Student: What stands out at this site on the target, a carrier domain-containing protein?

Tutor: A serine in an Asp-Ser-Leu motif at the start of a helix, the position that typically bears the phosphopantetheine arm in carrier domains. Every structure and binding effect we discuss is computed, not measured.

Student: The target sequence is: MILKEQLISVIYQAIDEVNAVLPPDQQLEKSIHTVLFGESGKLDSLGLVNMIVTTEQKIEENFGIAITLADEKAMSQRNSPFRTVESLAEYIPQLITERQHA

The starting antibody Fv is: VH: EVKLDETGGGLVQPGRPMKLSCVASGFTSSLYIVNWVRQSPEKGLEWVAQILRISVLQETYYSDSVKGRFTISRDDSKSSVYLQMNNLRVEDMGIYYCTGLTRRGFYWGQGTSVTVSS VL: DVVMTQTPLSLPVSLGDQASISCRSSQSVPETLLGDSLRWYLQKPGQSPKVLIYKVSNRFSGVPDRFSGSGSGTDFTLKISRVEAEDLGVYFCSQESKNRMTFGGGTKLEIK

In silico complex, binder last:
Amino acid sequence: MILKEQLISVIYQAIDEVNAVLPPDQQLEKSIHTVLFGESGKLDSLGLVNMIVTTEQKIEENFGIAITLADEKAMSQRNSPFRTVESLAEYIPQLITERQHA
Amino acid sequence: EVKLDETGGGLVQPGRPMKLSCVASGFTSSLYIVNWVRQSPEKGLEWVAQILRISVLQETYYSDSVKGRFTISRDDSKSSVYLQMNNLRVEDMGIYYCTGLTRRGFYWGQGTSVTVSS
Amino acid sequence: DVVMTQTPLSLPVSLGDQASISCRSSQSVPETLLGDSLRWYLQKPGQSPKVLIYKVSNRFSGVPDRFSGSGSGTDFTLKISRVEAEDLGVYFCSQESKNRMTFGGGTKLEIK
């Protein structure tokens, strides 16, 4: 079982890597309320893709689970799981649970 | 891996509309970003528009030369991206390519020709 | 807008020669995993462009190792160590950032 706090920590590791290639004024804050993408967000389209792929990498490194975050389940969600750190942290366990029962 | 097939080009008079289609096949679940790029002898390769295919996020972006006239859209049930081109101008003519960014690479379609002539 | 300036516009060579093509950006292009990415393409006559190099220096699948990319910041180079007939065509660079792409003007690699 993976705790929400562990996922937030993993997402922060991904933010650290993404920030390393961003100018200081475009860097993401490490907070559950941080907007990743959208109206108040700092990431452009490629920045979001980079964040998603980096998060997948960190999940595999920390938990040994290969996962694809931007898949058909994400396409069927009513609201995007990729708008904030919190929404992403809430989505990942649902995806892992679904994969384990498939 | 991903294959992109453009259709819908042809001859059109200035001021008239045209709709292009880009059908994706293969490993489409990781097709994150689709662009339209056009090519003409005068301007070379020129980016036209972009759409995200990440979840329900449907953010779209346009070059200044087409903003307000062109609309990019998608239909995920048909693995398709569209470019609705309204009020076409002679400077819009060229070969239109769709491009796709996936986890495994960046891909171009074969192109569809748009001729704008009175 | 990030302007990509490509030189030379025409590069005549003999087969077996080394070739070098320059791409300069008006703003810095950082290297990222999939983010702001500098790519090189080859367009052969009658074909669409095909990716050779992504992220400055990474060869796309199936691209021969005689192609190499290098550079950082605003200055980028594509090198072909030994030009073969199949390498002839027009080479383009591009960058992707700020939700858009910009392209170099192209370099025609042709036989002397």
């Amino acid at each position: 079982m993976i705790l929400k706090e562990q996922l937030i920590s993993v997402i922060y590791q991904a933010i650290d890597e993404v920030n390393a290639v961003l100018p200081p004024d475009q860097q993401l804050e490490k907070s559950i309320h941080t907007v990743l993408f959208g109206e108040s967000g700092k990431l452009d389209s490629l920045g979001l893709v980079n964040m998603i792929v980096t998060t997948e990498q960190k999940i595999e490194e920390n938990f040994g689970i290969a996962i694809t975050l931007a898949d058909e389940k994400a396409m069927s969600q009513r609201n995007s799981p990729f708008r904030t750190v919190e929404s992403l942290a809430e989505y990942i366990p649902q995806l892992i649970t679904e994969r384990q029962h498939a | 891996e991903v294959k992109l097939d453009e259709t819908g080009g042809g001859l059109v008079q200035p001021g008239r509309p045209m709709k292009l289609s880009c059908v994706a096949s293969g490993f489409t679940s990781s097709l994150y970003i689709v662009n339209w790029v056009r090519q003409s002898p005068e301007k070379g390769l020129e980016w036209v528009a972009q759409i995200l295919r990440i979840s329900v996020l449907q953010e779209t972006y346009y070059s200044d030369s087409v903003k307000g006239r062109f609309t990019i859209s998608r239909d995920d049930s048909k693995s398709s991206v569209y470019l609705q081109m309204n009020n076409l101008r002679v400077e819009d003519m060229g070969i239109y390519y769709c491009t796709g960014l996936t986890r495994r690479g960046f891909y171009w379609g074969q192109g569809t020709s748009v001729t704008v002539s009175s | 807008d990030v302007v990509m300036t490509q030189t030379p516009l025409s590069l005549p060579v003999s087969l077996g020669d080394q070739a070098s093509i320059s791409c300069r950006s008006s703003q810095s292009v950082p290297e990222t995993l999939l983010g702001d990415s500098l790519r090189w393409y080859l367009q052969k006559p009658g074909q669409s462009p095909k990716v050779l190099i992504y992220k400055v220096s990474n060869r796309f699948s199936g691209v021969p190792d005689r192609f190499s990319g290098s550079g950082s910041g605003t200055d980028f180079t594509l090198k072909i160590s030994r030009v073969e007939a199949e390498d002839l065509g027009v080479y383009f660079c591009s960058q992707e950032s700020k939700n858009r792409m910009t392209f170099g003007g192209g370099t025609k690699l042709e036989i002397k």

How do they meet?

Tutor: I mark heavy-chain residues H: and light-chain residues L:, numbered sequentially along each chain, and leave target residues unprefixed. That serine, Ser45, hydrogen-bonds with H:Gln50 and L:Asn99. CDR-H2 covers Phe37, Leu48, Ile52 and Phe82, while H:Arg103 forms a salt bridge with Glu56.

Student: Take L:Glu31Gln/L:Leu33Pro in CDR-L1. The glutamate grazes Val21, and the leucine grazes Asn50 and Thr54. What happens?

Tutor: Computed binding goes up, and this mutant becomes the template. L:Gln31 still only grazes Val21, but L:Pro33 packs against Asn50, L:Thr32 gains a hydrogen bond to it, and H:Ile54 reaches Val49. Proline may steady the loop, though neither change can be credited separately.

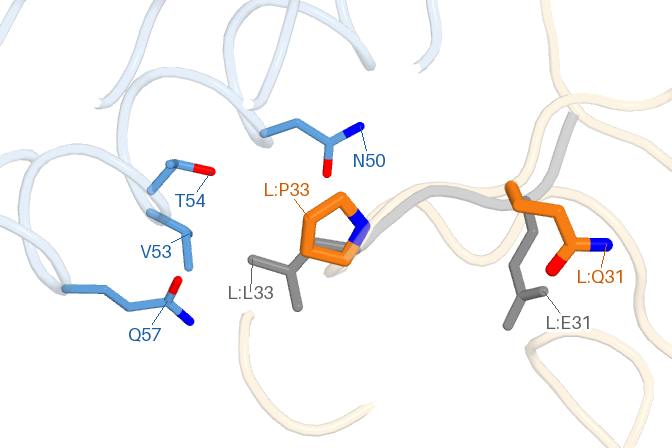
L:Glu31Gln/L:Leu33Pro near Asn50, Val53 and Thr54, with old side chains gray, new ones orange and target residues blue. Dashes in these pictures mark polar contacts in a single prediction; the text follows the consensus of the predictions, so the two can differ.

Student: L:Thr32 now packs against Asn50 and hydrogen-bonds to it. What does L:Thr32Tyr do?

Tutor: Predicted affinity is higher, so the tyrosine joins the template. The hydrogen bond goes, but the ring lies against Val21, Leu46, Gly47 and Asn50. Glycine's lack of a side chain probably leaves room for a flat ring to cover this largely nonpolar patch.

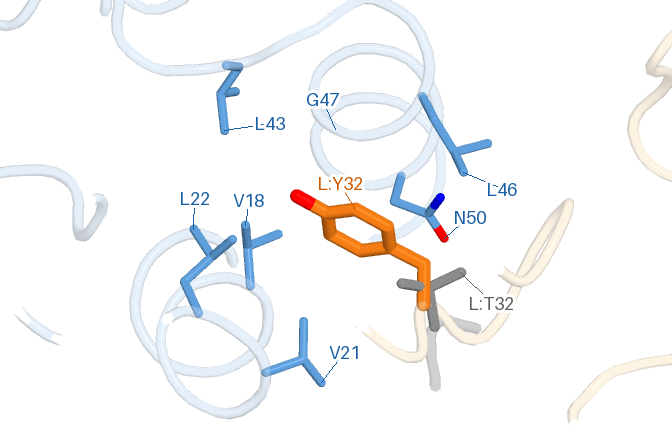
L:Thr32Tyr with Val21, Leu46, Gly47 and Asn50.

Student: In CDR-H2, H:Ser55 rests against Phe82. How about H:Ser55Gly?

Tutor: The change is computed to be favorable and is carried forward. H:Gly55 makes a backbone-to-backbone hydrogen bond with Ala70, while H:Ser30 and H:Tyr32 gain hydrogen bonds to Asp71. Glycine allows backbone angles that other residues resist, which may let the loop settle closer.

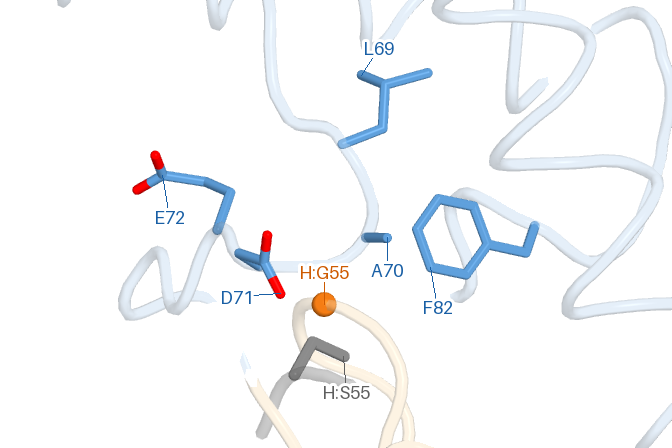
H:Ser55Gly near Ala70, Asp71 and Phe82, with the old binder laid onto the new pose.

Student: What about H:Ser30Tyr/L:Tyr32Thr? The serine bonds to Asp71, and the tyrosine covers the patch around Gly47.

Tutor: Computed binding goes down sharply, so the template stands. H:Tyr30 packs on Ala70, but both it and H:Tyr32 lack a hydrogen bond to Asp71. L:Thr32 merely brushes Val21 and Asn50. Two regions lose contacts together, so this mutant cannot apportion the cost.

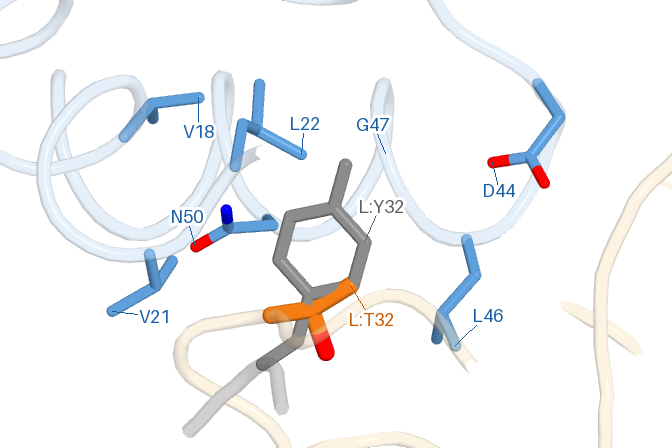
The L:Tyr32Thr change with Val21, Leu46, Gly47 and Asn50.

Student: And L:Gln31Met/L:Gly35Lys, where the old residues only skim Val21 and Leu46, respectively?

Tutor: The pair is computed to be unfavorable and is dropped. L:Met31 remains peripheral, while L:Lys35 packs on Val49 and bonds to Asn50 through backbone. Across the interface, H:Gly55 loses its bond to Ala70. Replacing the glycine may shift how the antibody sits, but either change could be responsible.

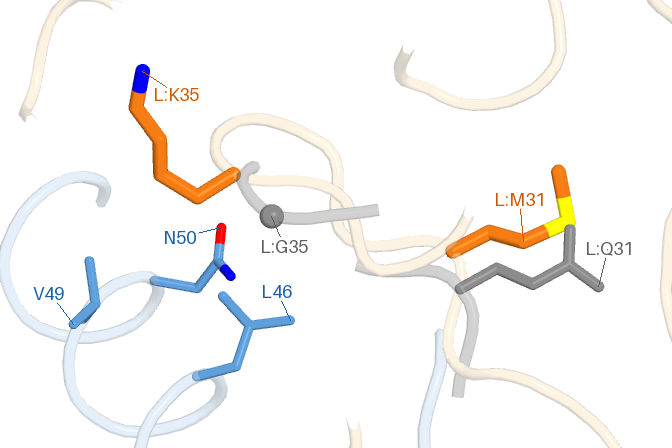
L:Gln31Met/L:Gly35Lys, shown with Leu46, Val49 and Asn50.

Student: H:Ile54 nestles among Leu48, Val49, Ile52, Ala70 and Phe82. H:Val56 touches Lys73, Ala74 and Pro81 and has a backbone bond to Glu72. How does H:Ile54Leu/H:Val56Ser fare?

Tutor: Predicted affinity is about the same, and the template is unchanged. Leucine meets the same partners as isoleucine, as suits a similar nonpolar side chain. H:Ser56 loses the bond and keeps only glancing contacts, while H:Leu57 picks up Ser80. Perhaps the valine contributes little, or the effects offset.

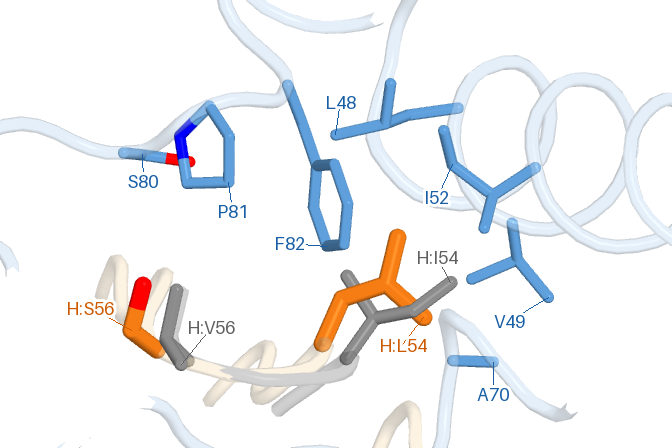
H:Ile54Leu/H:Val56Ser with Leu48, Ile52, Ala70, Pro81 and Phe82.

Student: L:Leu34 has a backbone hydrogen bond to Asn50. What follows from L:Leu34Pro?

Tutor: Predicted affinity is lower, so leucine stays. Proline packs against Asn50 and Val53, but the hydrogen bond disappears. With no amide hydrogen and a constrained backbone, proline may be unable to maintain that pairing.

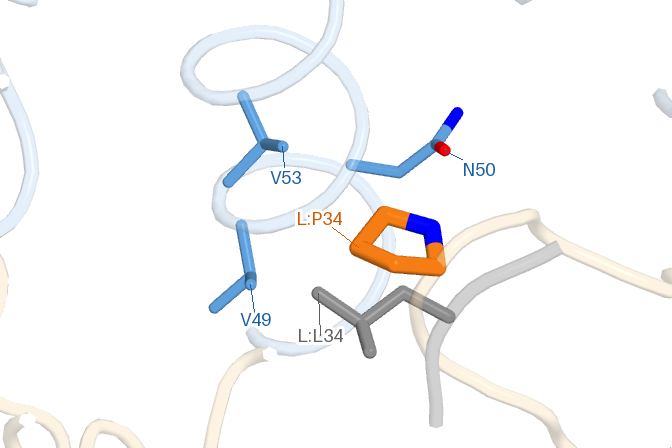
L:Leu34Pro beside Val49, Asn50 and Val53.

Student: In CDR-H3, H:Leu101 lies just within reach of Leu46 and Val49. What about H:Leu101Val?

Tutor: Computed binding hardly moves, and the change is not adopted. Valine and L:Glu96 both pack on Leu46, while H:Val56 loses Ala74. Either aliphatic residue seems adequate here.

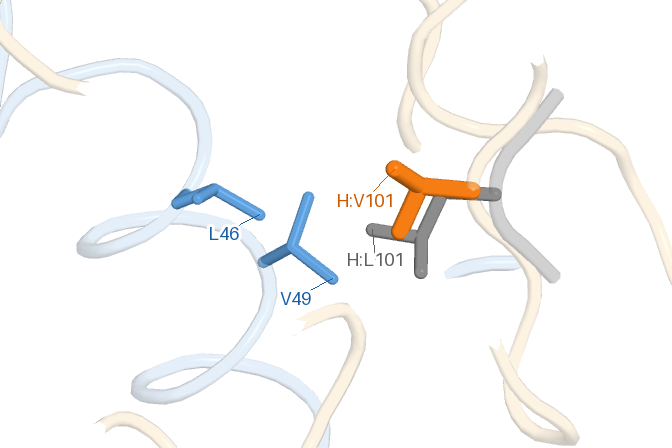
H:Leu101Val beside Leu46 and Val49.

Student: How does H:Ile54Val affect the hydrophobic pocket between Leu48, Ile52 and Phe82?

Tutor: It is computed to be roughly neutral, so the template keeps isoleucine. The shorter valine gives up Leu48 and Val49 but retains Ile52, Ala70 and Phe82. The pocket apparently tolerates some variation in nonpolar shape.

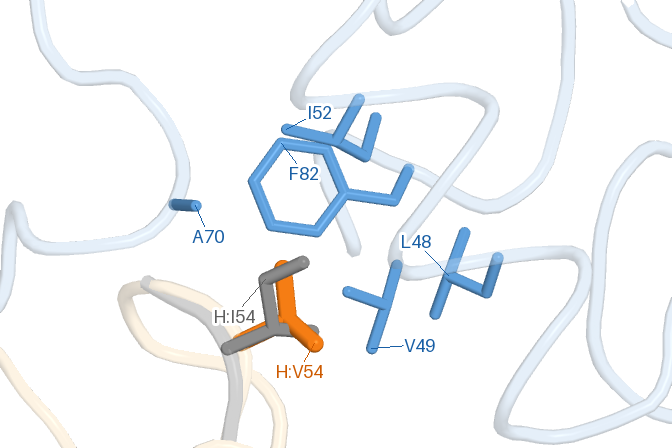
H:Ile54Val among Leu48, Val49, Ile52, Ala70 and Phe82.

Student: And L:Leu34Lys, at the position whose backbone bonds to Asn50?

Tutor: Computed binding goes down, and the mutant is set aside. Lysine keeps that bond, packs on Asn50 and Val53, forms a salt bridge with Glu17 and hydrogen-bonds to Gln57. Elsewhere, H:Ile33 loses Leu46, and H:Asp76 loses its salt bridge to Lys73. The contacts don't clearly explain the drop, though exposed polar pairs often barely repay the cost of shedding water.

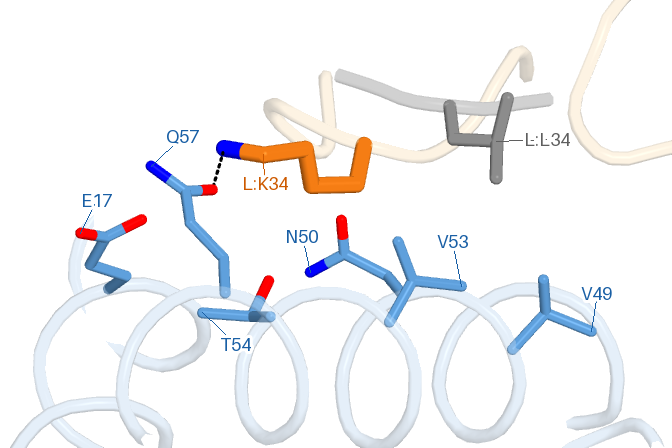
L:Leu34Lys with Glu17, Asn50, Val53 and Gln57.

Student: L:Tyr32 covers Val21, Leu46, Gly47 and Asn50. What does L:Tyr32Phe give?

Tutor: Predicted affinity is essentially unchanged, and tyrosine remains. Phenylalanine covers the same patch and also reaches Leu22, which suggests the hydroxyl is dispensable.

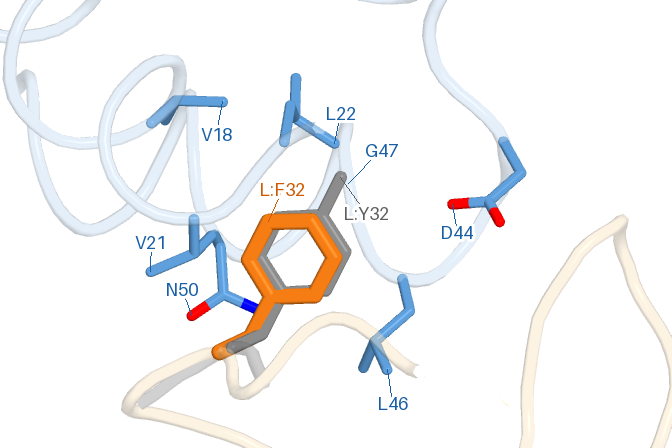
L:Tyr32Phe with Val21, Leu22, Leu46, Gly47 and Asn50.

Student: What about L:Tyr32Thr alone, replacing the ring on that same patch?

Tutor: That is computed to be strongly unfavorable and is not kept. Threonine hydrogen-bonds to Asn50 but leaves Val21, Leu46 and Gly47 uncovered, and L:Pro30 loses Leu22. The bond seems a poor substitute for the ring's packing. This change could by itself account for the earlier drop with H:Ser30Tyr.

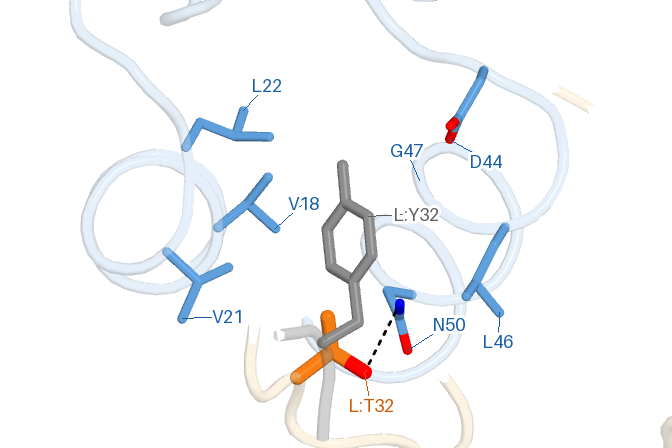
L:Tyr32Thr with Val21, Leu22, Leu46, Gly47 and Asn50.

Student: And L:Gln31Met alone, where glutamine grazes Val21?

Tutor: Computed binding stays about level, so the template holds. Methionine makes the same marginal contact. That points to L:Gly35Lys as the likely liability in the earlier pair.

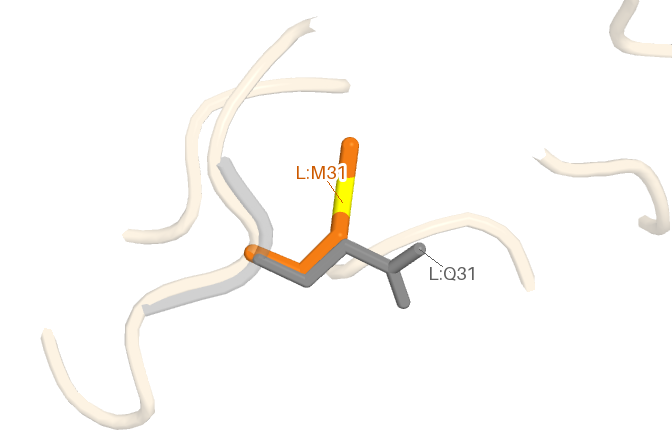
L:Gln31Met, with no target residue close enough to be drawn.

Student: Consider H:Ile54Lys/L:Tyr32Leu. The isoleucine occupies the pocket by Phe82, and the tyrosine lies over Gly47 and its neighbors.

Tutor: Predicted affinity is far lower, and neither change is retained. The pose shifts: H:Lys54 is out of the pocket, just brushing Met75, and L:Leu32 touches only Leu46 and Asn50. The CDR-H1 bonds to Asp71 vanish too. A charge probably suits that pocket badly, and leucine covers less than a ring, but their separate costs are unknown.

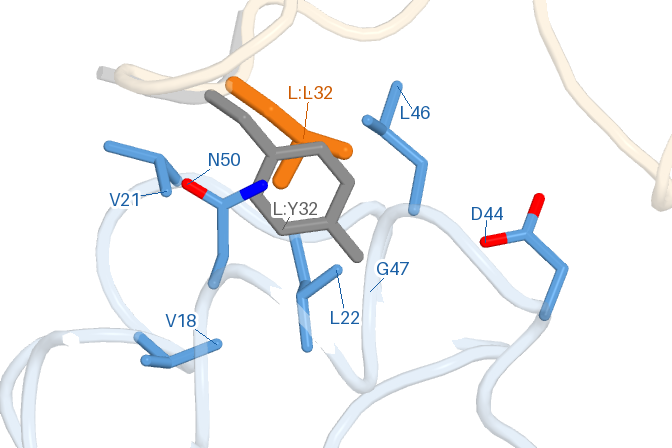
The L:Tyr32Leu change with Val21, Leu46, Gly47 and Asn50.

Student: How about L:Leu34Met, again where the backbone meets Asn50?

Tutor: It is computed to make little difference, so leucine stays. Methionine preserves the bond and packs against Val49 and Val53. Taken with proline and lysine, this suggests the position prefers an uncharged side chain that leaves the backbone bond intact.

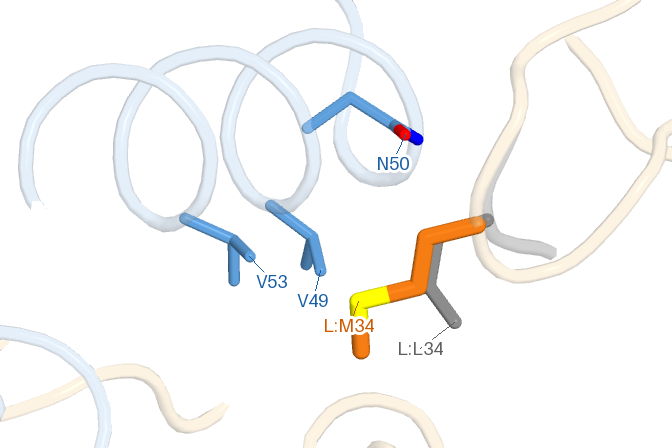
L:Leu34Met beside Val49, Asn50 and Val53.

Student: Which design comes out best overall?

Tutor: The template carrying H:Ser55Gly/L:Glu31Gln/L:Thr32Tyr/L:Leu33Pro. Its predicted affinity is far higher than the starting antibody's, and its interface is modelled with confidence. Its sequence is: VH: EVKLDETGGGLVQPGRPMKLSCVASGFTSSLYIVNWVRQSPEKGLEWVAQILRIGVLQETYYSDSVKGRFTISRDDSKSSVYLQMNNLRVEDMGIYYCTGLTRRGFYWGQGTSVTVSS VL: DVVMTQTPLSLPVSLGDQASISCRSSQSVPQYPLGDSLRWYLQKPGQSPKVLIYKVSNRFSGVPDRFSGSGSGTDFTLKISRVEAEDLGVYFCSQESKNRMTFGGGTKLEIK

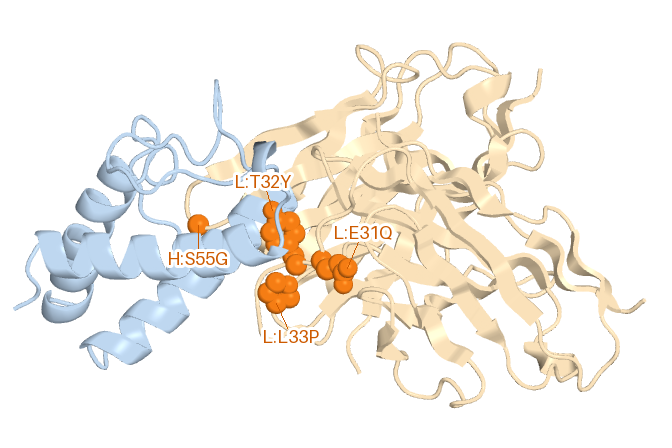
The whole final complex, with the target pale blue, the binder pale orange and side chains that differ from the start as orange spheres.

Student: So what does this target want from a binder?

Tutor: Most clearly, the predictions favor an aromatic ring, tyrosine or phenylalanine, at L:32 over Val21, Leu46, Gly47 and Asn50. They favor glycine at H:55, pairing with the Ala70 backbone, and accept isoleucine, leucine or valine at H:54 in the pocket by Ile52 and Phe82. Leucine or methionine suits L:34, and L:Pro33 with L:Gln31 helps as a pair, although L:31 also takes methionine.

The modelled interface also rests on H:Gln50 and L:Asn99 bonding to Ser45, H:Ser30 and H:Tyr32 bonding to Asp71, and H:Arg103 pairing with Glu56 and Asp71, though none is changed in isolation.

The predictions argue against threonine at L:32 and proline or lysine at L:34, and, less directly, against lysine at L:35 or H:54. They favor covering the nonpolar patches and preserving the backbone bonds to Asn50 and Ala70 over adding polar contacts at the rim.